Student: The target is a Spiroplasma SUF system NifU family Fe-S cluster assembly protein: MNSLIKDNNYYRQIIVDHYSNPINKGILKTKESLTFHHYSNSCVDDFYFEITFNKNVVANAKFEGIGCAISTASIDIFASLIINKTIAEVLTINENYQNMLAAKKYQENILEDLLAFKNVLKQPNRIRCALIISESINEILLVKQGKK

The starting design is an 82-residue minibinder: NELARIDAIVDRLVAEGFDASLFDDPERRREVAEEIARSPALLEQFRERLRRYRESPNREDRRALLEVDSRADAIVTLRNLQ

Backbone model:
């Protein structure tokens, strides 16, 4: 077992696993949840995101829908990462994720499996797929904080 | 030869209504069309789902058609991560 080495093959397999067998698919539709629908007539990415909060802490994160491999995997990984995080922690994770995808400085240690998407920079026409979850989380958090 | 045959199939997919509305990027659209043309299973699924959508345009059949594009795109995307 090579659990201490996280090379490109390791990260590629994480993307494959989360695309093929997502952990967080299946919206719960509770009254305590906030949802956001990402869709476009110009792409296949059509996702519903659901975050359930206990005060300022993420209690659950789920999604439904269909999209490309990068969008599906990043959504599923991000959903797992933010469970039990405060809103402030989610904003910090999201800022560092956006910085990574913009080739700016970021904190590697807080991104965990989201580091799998650093190699998407090699496919510039797919970076937008990795940003779908980041933009959707910002929208949900604006609603949660009473800013929309 | 095989490359010329694929190009002919790609051109026919475009003429048949592969509008590539899934992707804004022309290079990505061509890559996806080529992957569909390269795979007899994907090509058959694309043509059947396109026929169904054209007979009665609706949201569900459009999504089913675009799922073929998404699978082809996933093959290209994951290949490019190697």

Where do they meet?

Tutor: Mainly along the binder's fourth helix, which lies across target loops bearing Val44 and Ile66 and helices bearing Arg12, Tyr19 and Arg126. Every structure and binding verdict here comes from modelling, with nothing measured. Each trial edits the best binder so far, the parent.

Student: The first trial makes p.Leu22Asn, p.Arg63Lys and p.Asn80Gln. Loop residue Leu22 touches target Val44. In helix 4, Arg63 pairs with target Asp46 and touches Ile66, while Asn80 hydrogen-bonds to target Gln123. Does the binder attach better?

Tutor: No, it is predicted to attach less well. Asn22 gains a hydrogen bond to the target's Val44 backbone, but Lys63 loses the salt bridge and Gln80 the hydrogen bond. Those losses may outweigh the gain.

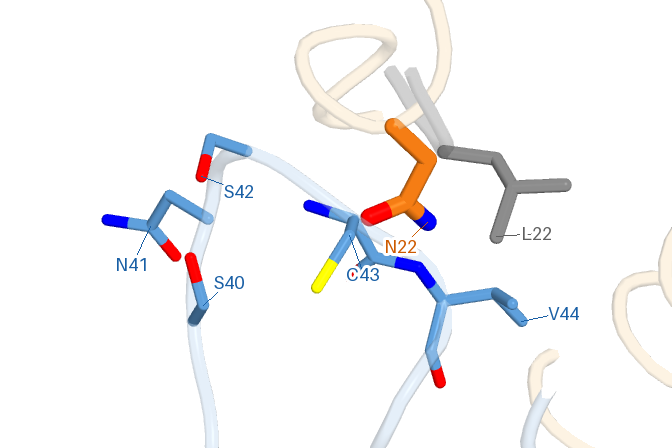
The p.Leu22Asn edit near target Cys43 and Val44, with the old side chain gray, the new orange and target residues blue. Each close-up shows one of several predicted models, with close polar atoms joined by dashes; the text goes by what most predictions agree on, which may be fewer bonds.

Student: Next come p.Glu27Leu and p.Arg28Lys in helix 2. Glu27 grazes target Asn125; Arg28 bonds to that residue's backbone and lies against target Arg126. What's the outcome?

Tutor: A large predicted reduction, with no reliable placement on the target. Lysine keeps the charge but perhaps cannot reproduce arginine's hydrogen bonding, though either edit could be responsible.

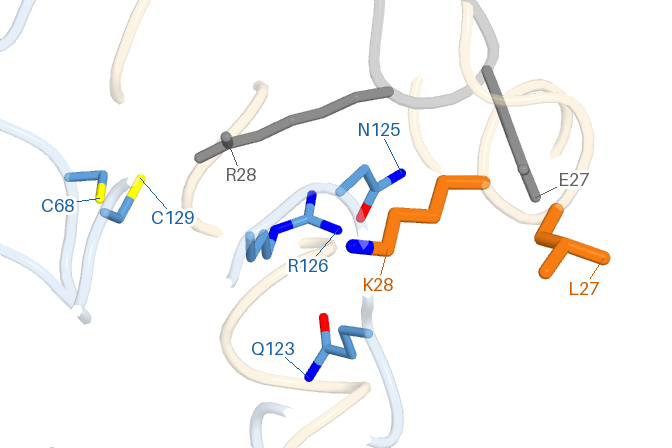
The p.Arg28Lys and p.Glu27Leu edits, overlaid on the parent's pose near target Asn125 and Arg126.

Student: Take p.Glu31Tyr, p.Ala74Met and p.Asn80Thr. Glu31 in helix 2 pairs with target Arg126; in helix 4, Ala74 touches target Tyr19 and Asn80 bonds to Gln123. Do they improve or worsen binding?

Tutor: They worsen predicted binding greatly, leaving the pose uncertain. Tyrosine removes a complementary charge, and methionine may crowd a space suited to alanine.

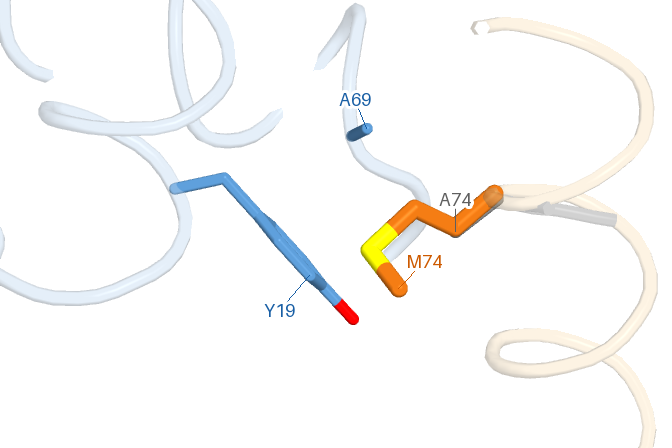
The p.Ala74Met edit beside target Tyr19 and Ala69.

Student: Do p.Val10Leu and p.Leu78Phe improve the fit? Val10 in helix 1 has no lasting target contact. Leu78 in helix 4 touches target Val16, and its backbone bonds to Arg12.

Tutor: Yes, predicted binding improves, and both edits carry forward. Phe78 keeps those contacts and also reaches target Ile15, Tyr19 and Ala69, although binder Arg28 stops resting against target Asn125. Leu10 stays off the interface, so the ring covering more hydrophobic surface is the likelier explanation.

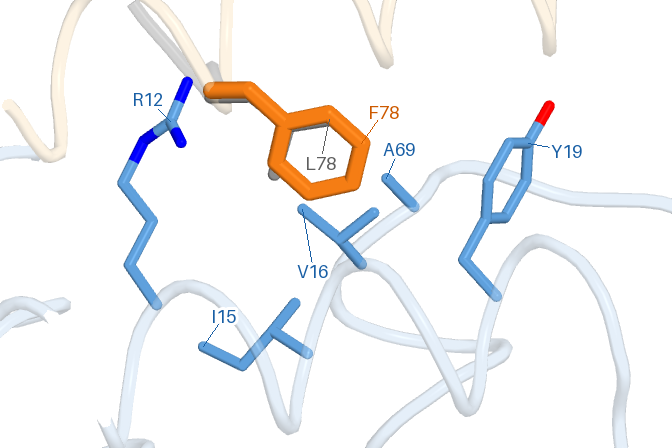
The p.Leu78Phe edit among target Arg12, Ile15, Val16, Tyr19 and Ala69.

Student: Now p.Arg63His and p.Phe78Val. In this parent Arg63 only brushes target Ile66, while Phe78 covers that hydrophobic patch. Is binding weaker or stronger?

Tutor: Much weaker in the prediction, with no dependable pose. Valine is probably too short to span the patch, though histidine may contribute.

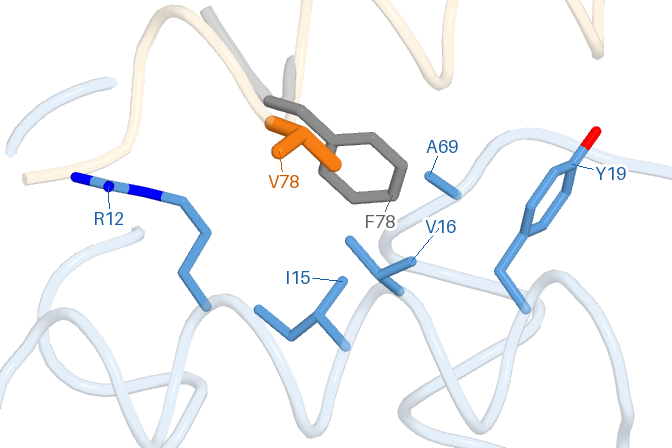
The p.Phe78Val edit facing target Ile15, Val16 and Tyr19.

Student: With p.Arg63Lys and p.Asn80His, replacing the residues that brush target Ile66 and bond to Gln123, does it attach better?

Tutor: No, it is expected to attach far less well, even though Lys63 forms a salt bridge with target Asp46. His80 touches target Gln123 without the hydrogen bond, binder Glu31 loses target Arg126, and binder Thr77 loses contacts with both those target residues. Loosening this cluster seems to cost more than the new bridge supplies.

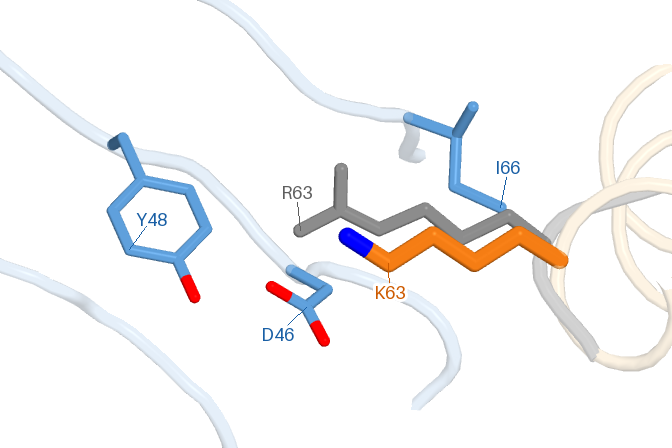
The p.Arg63Lys edit near target Asp46, Tyr48 and Ile66.

Student: What's the outcome of p.Phe23Ser and p.Asp73Trp? Loop residue Phe23 skims target Ser42 and Val44. Asp73 in helix 4 touches target Cys68, bonds to the Ala69 backbone and pairs with Arg126.

Tutor: A steep computed reduction, and no trustworthy pose. Tryptophan puts a bulky, uncharged ring where a small acid satisfied polar partners. Losing Phe23 might also unsettle the binder's fold.

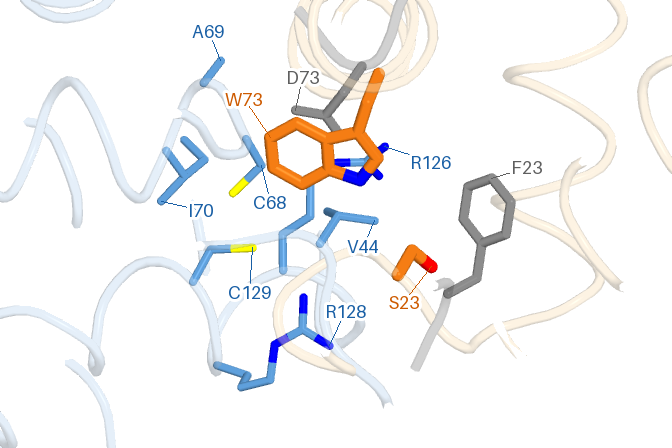
The p.Asp73Trp and p.Phe23Ser edits, overlaid on the parent's pose near target Val44, Cys68, Ala69 and Arg126.

Student: Then p.Pro40Glu in helix 3 and p.Pro57Leu in a loop. Neither proline has a steady target contact. Does binding improve or worsen?

Tutor: It improves in the model, making this the parent. Glu40 bonds to target Asn125 and pairs with Arg126, while Leu57 stays clear. The binder shifts, bringing its Arg47 and Leu50 onto target Val44 but giving up salt bridges from its Asp24 and Glu31 to target Arg128 and Arg126. The new acid and hydrophobic contacts plausibly repay that loss.

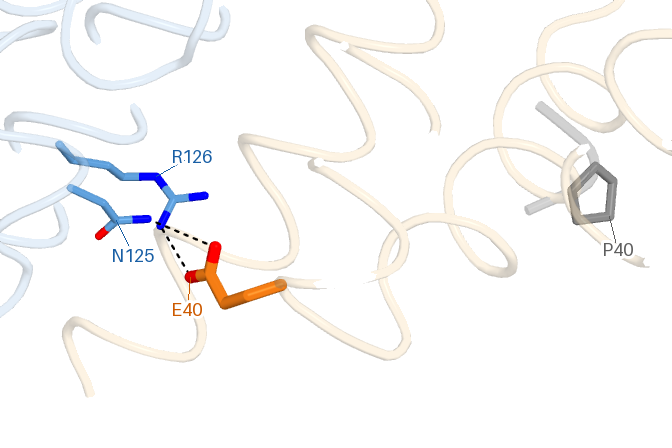
The p.Pro40Glu edit beside target Asn125 and Arg126, with the old binder overlaid on the new pose.

Student: Do p.Leu10Val, p.Thr77Val and p.Asn80Asp improve complementarity? Leu10 is off the interface. Thr77 in helix 4 lies against target Ala69 and Ile70 and bonds to Arg126; Asn80 bonds to target Gln123.

Tutor: No, predicted binding worsens sharply and the placement becomes unreliable. Valine resembles threonine in shape but lacks its hydrogen-bonding hydroxyl. That could matter, although the other edits cloud the cause.

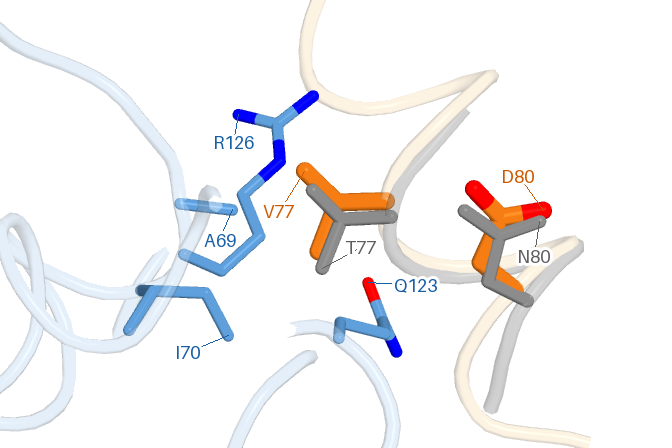
The p.Thr77Val and p.Asn80Asp edits near target Ile70, Gln123 and Arg126.

Student: Consider p.Arg51Asp and p.Phe78Ile. Arg51 in helix 3 rests on target Ser42 and Val44, and Phe78 on the patch around target Val16. Weaker or stronger?

Tutor: Far weaker, by prediction, without a credible pose. Aspartate lacks arginine's reach and reverses its charge, while isoleucine probably covers less of the patch than the ring.

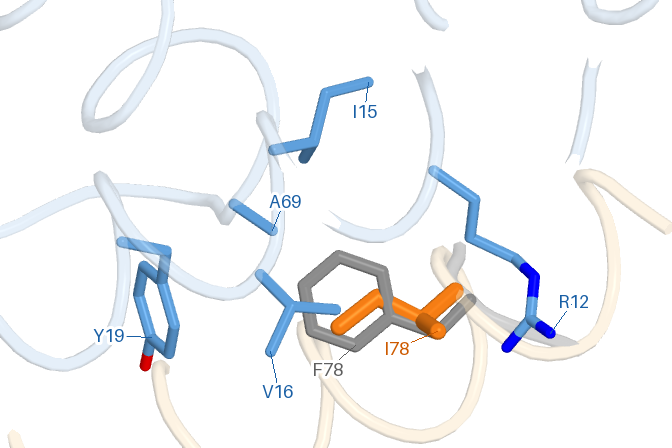
The p.Phe78Ile edit facing target Ile15, Val16 and Tyr19.

Student: Does it attach better after p.Glu40Arg, p.Ala74Phe and p.Asn80Asp? The old residues meet target Asn125 and Arg126, Tyr19, and Gln123, respectively.

Tutor: No, modelled attachment is far poorer, and the pose is unresolved. Arg40 could repel target Arg126, and Phe74, like methionine earlier, may be too large.

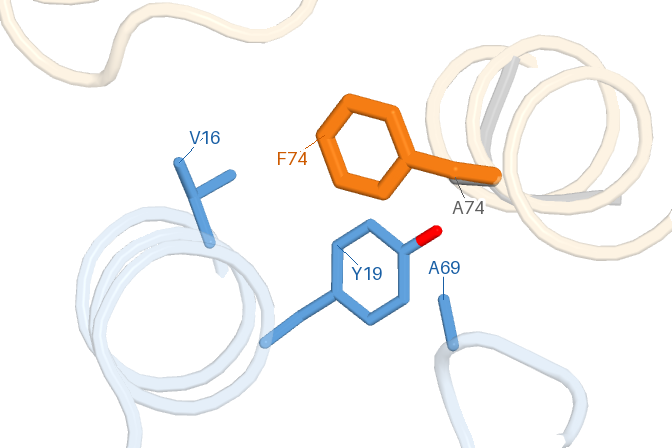
The p.Ala74Phe edit near target Val16, Tyr19 and Ala69.

Student: Next are p.Asp7Leu in helix 1, p.Leu22Phe in a loop and p.Leu42Ala in helix 3. None of these positions steadily touches the target in this parent. What's the outcome?

Tutor: A predicted improvement, and all three carry forward. The new residues also stay off the target, so contacts don't explain it. An effect on the binder's own fold is possible.

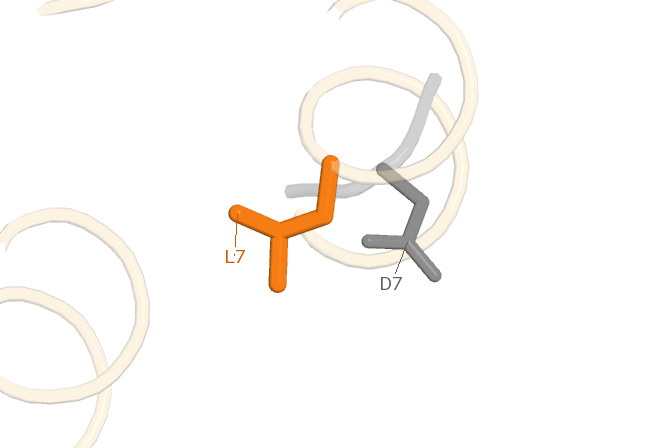
The p.Asp7Leu edit, with no target residue close enough to draw.

Student: Do p.Asp19Asn and p.Arg63Glu improve or worsen binding? Loop residue Asp19 has no regular target partner, and Arg63 lies against target Ile66.

Tutor: They worsen it severely in the prediction, and no convincing pose emerges. Each edit changes a charge, but the contacts don't reveal which matters.

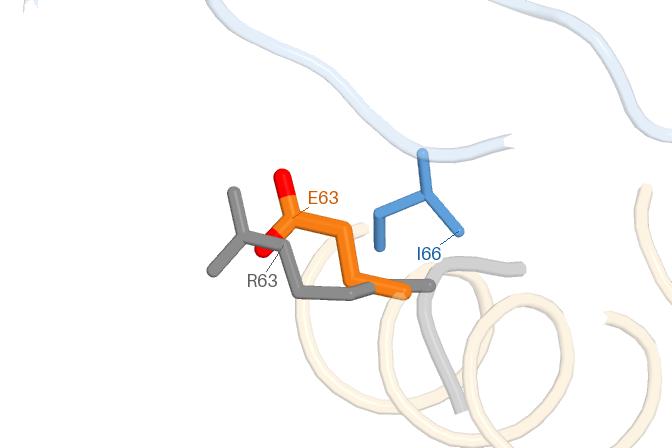
The p.Arg63Glu edit beside target Ile66.

Student: Do p.Phe18Leu in a loop and p.Gln45Ala in helix 3 improve the fit? Both old residues sit outside the interface.

Tutor: No, predicted binding is about unchanged, and the parent stays. Neither replacement engages the target, and the binder apparently tolerates the smaller side chains.

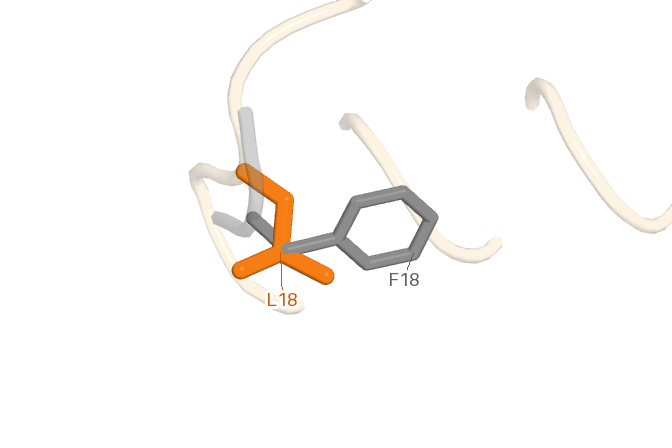
The p.Phe18Leu edit, with no target residue near enough to show.

Student: Now p.Asp69Leu, p.Asp73Glu and p.Asn80Asp, all in helix 4. Asp69 sits near the like-charged target Asp45, Asp73 engages target Cys68, Ala69 and Arg126, and Asn80 bonds to Gln123. Weaker or stronger?

Tutor: Predicted binding weakens. Leu69 touches target Val44 and Asp80 pairs with Arg126, but Glu73 loses both the backbone bond and the salt bridge, and approaches target Asp45. The bond to target Gln123 goes, and binder Glu40 loses its partners too. Keeping an acid at 73 seems insufficient when its length changes.

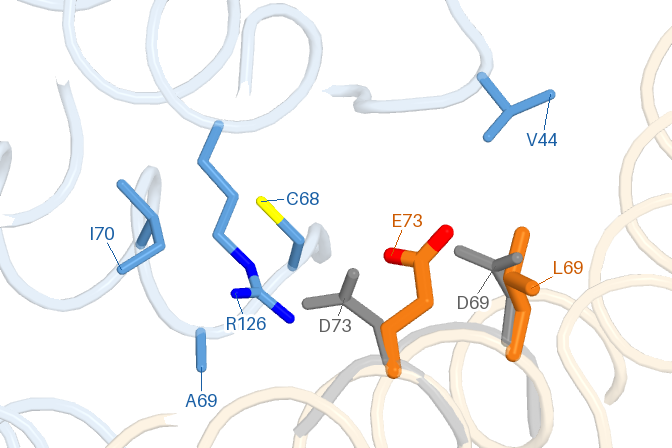
The p.Asp73Glu and p.Asp69Leu edits near target Val44, Cys68, Ala69 and Arg126.

Student: With p.Arg63Glu and p.Asp69Leu together, replacing the neighbors of target Ile66 and Asp45, does it attach better?

Tutor: No, it is predicted to attach about as before, so the parent stays. Glu63 still touches target Ile66, Leu69 just grazes Val44, and binder Leu50 loses that valine. Position 63 evidently need not be positive, so the earlier collapse with Glu63 may reflect p.Asp19Asn or the combination.

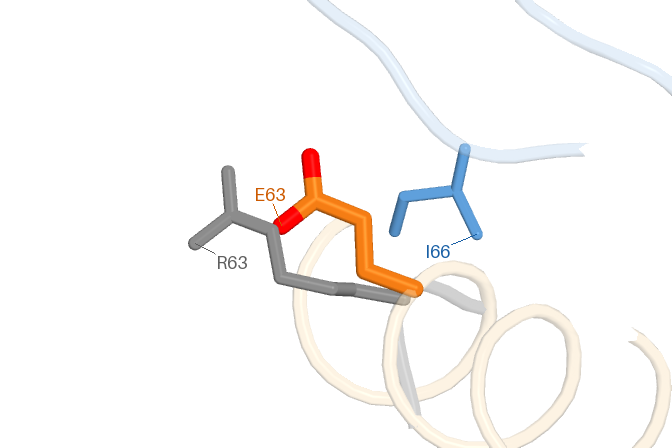
The p.Arg63Glu edit next to target Ile66.

Student: What's the outcome of p.Glu67Asp and p.Asp73Val? Glu67 in helix 4 rests against target Ile66, and Asp73 holds target Ala69 and Arg126.

Tutor: A large computed reduction, with the pose in doubt. Valine's side chain can supply neither polar interaction, and the shorter Asp67 may fall short of target Ile66.

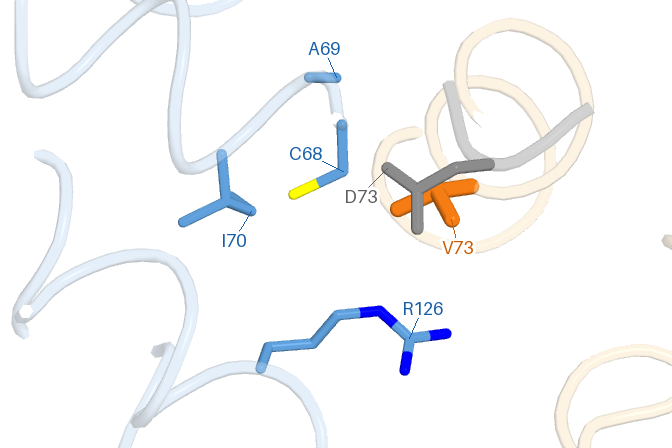
The p.Asp73Val edit among target Cys68, Ala69, Ile70 and Arg126.

Student: Do p.Phe78Ile and p.Asn80Gln improve or worsen binding? Phe78 spans target Ile15, Val16, Tyr19 and Ala69, and Asn80 bonds to Gln123.

Tutor: They worsen predicted binding. Ile78 reaches only target Val16 and loses the backbone bond to Arg12, while Gln80 touches target Gln123 without bonding. Both losses probably count.

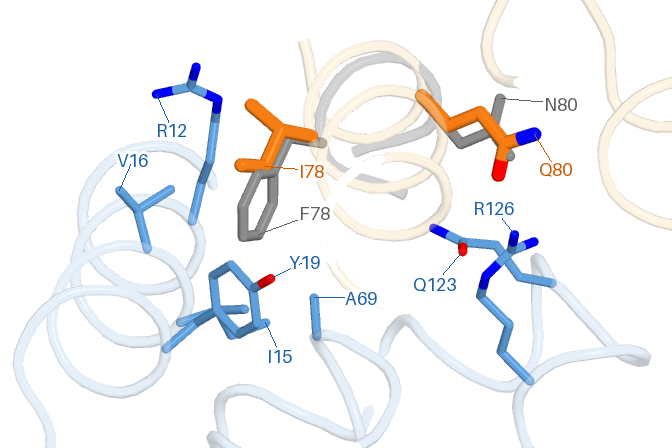
The p.Phe78Ile and p.Asn80Gln edits near target Arg12, Val16, Tyr19 and Gln123.

Student: Which design is best overall?

Tutor: The one carrying p.Asp7Leu, p.Val10Leu, p.Leu22Phe, p.Pro40Glu, p.Leu42Ala, p.Pro57Leu and p.Leu78Phe. It has a confidently modelled interface and is predicted to bind far better than the start: NELARILAILDRLVAEGFDASFFDDPERRREVAEEIARSEAALEQFRERLRRYRESLNREDRRALLEVDSRADAIVTFRNLQ

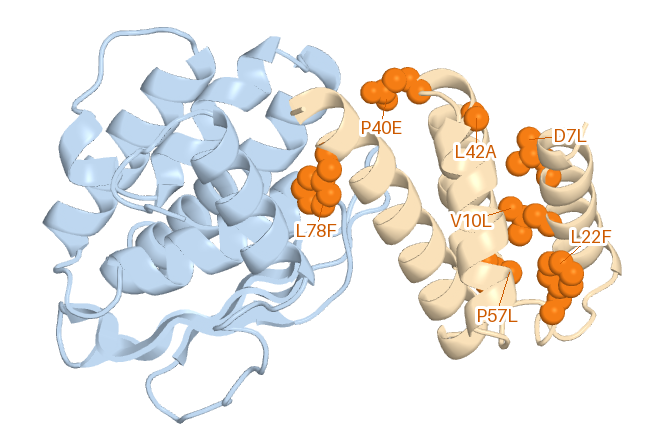
The final complex, with the target pale blue, the binder pale orange and side chains differing from the start as orange spheres.

Student: So what does this target want from a binder?

Tutor: The predictions favor an aromatic ring at binder position 78, over target Ile15, Val16, Tyr19 and Ala69, with a small alanine at 74. Around target Arg126 and its neighbors, they favor precisely placed polar groups: glutamate at 40, the shorter aspartate at 73, threonine at 77 and asparagine at 80.

On the target's loops, binder Arg47, Leu50, Arg51 and Leu66 cover Val44, binder Arg54 and Glu55 bond to Tyr39, and binder Arg62 pairs with Asp46, though of these only Arg51 is ever edited. Charge at binder position 63 looks negotiable.

The predictions disfavor bulk at 74, valine or isoleucine at 78, a positive charge at 40, and replacing Asp73, Thr77 or Asn80, even with close relatives. Since every trial combines edits, each of these preferences remains an inference.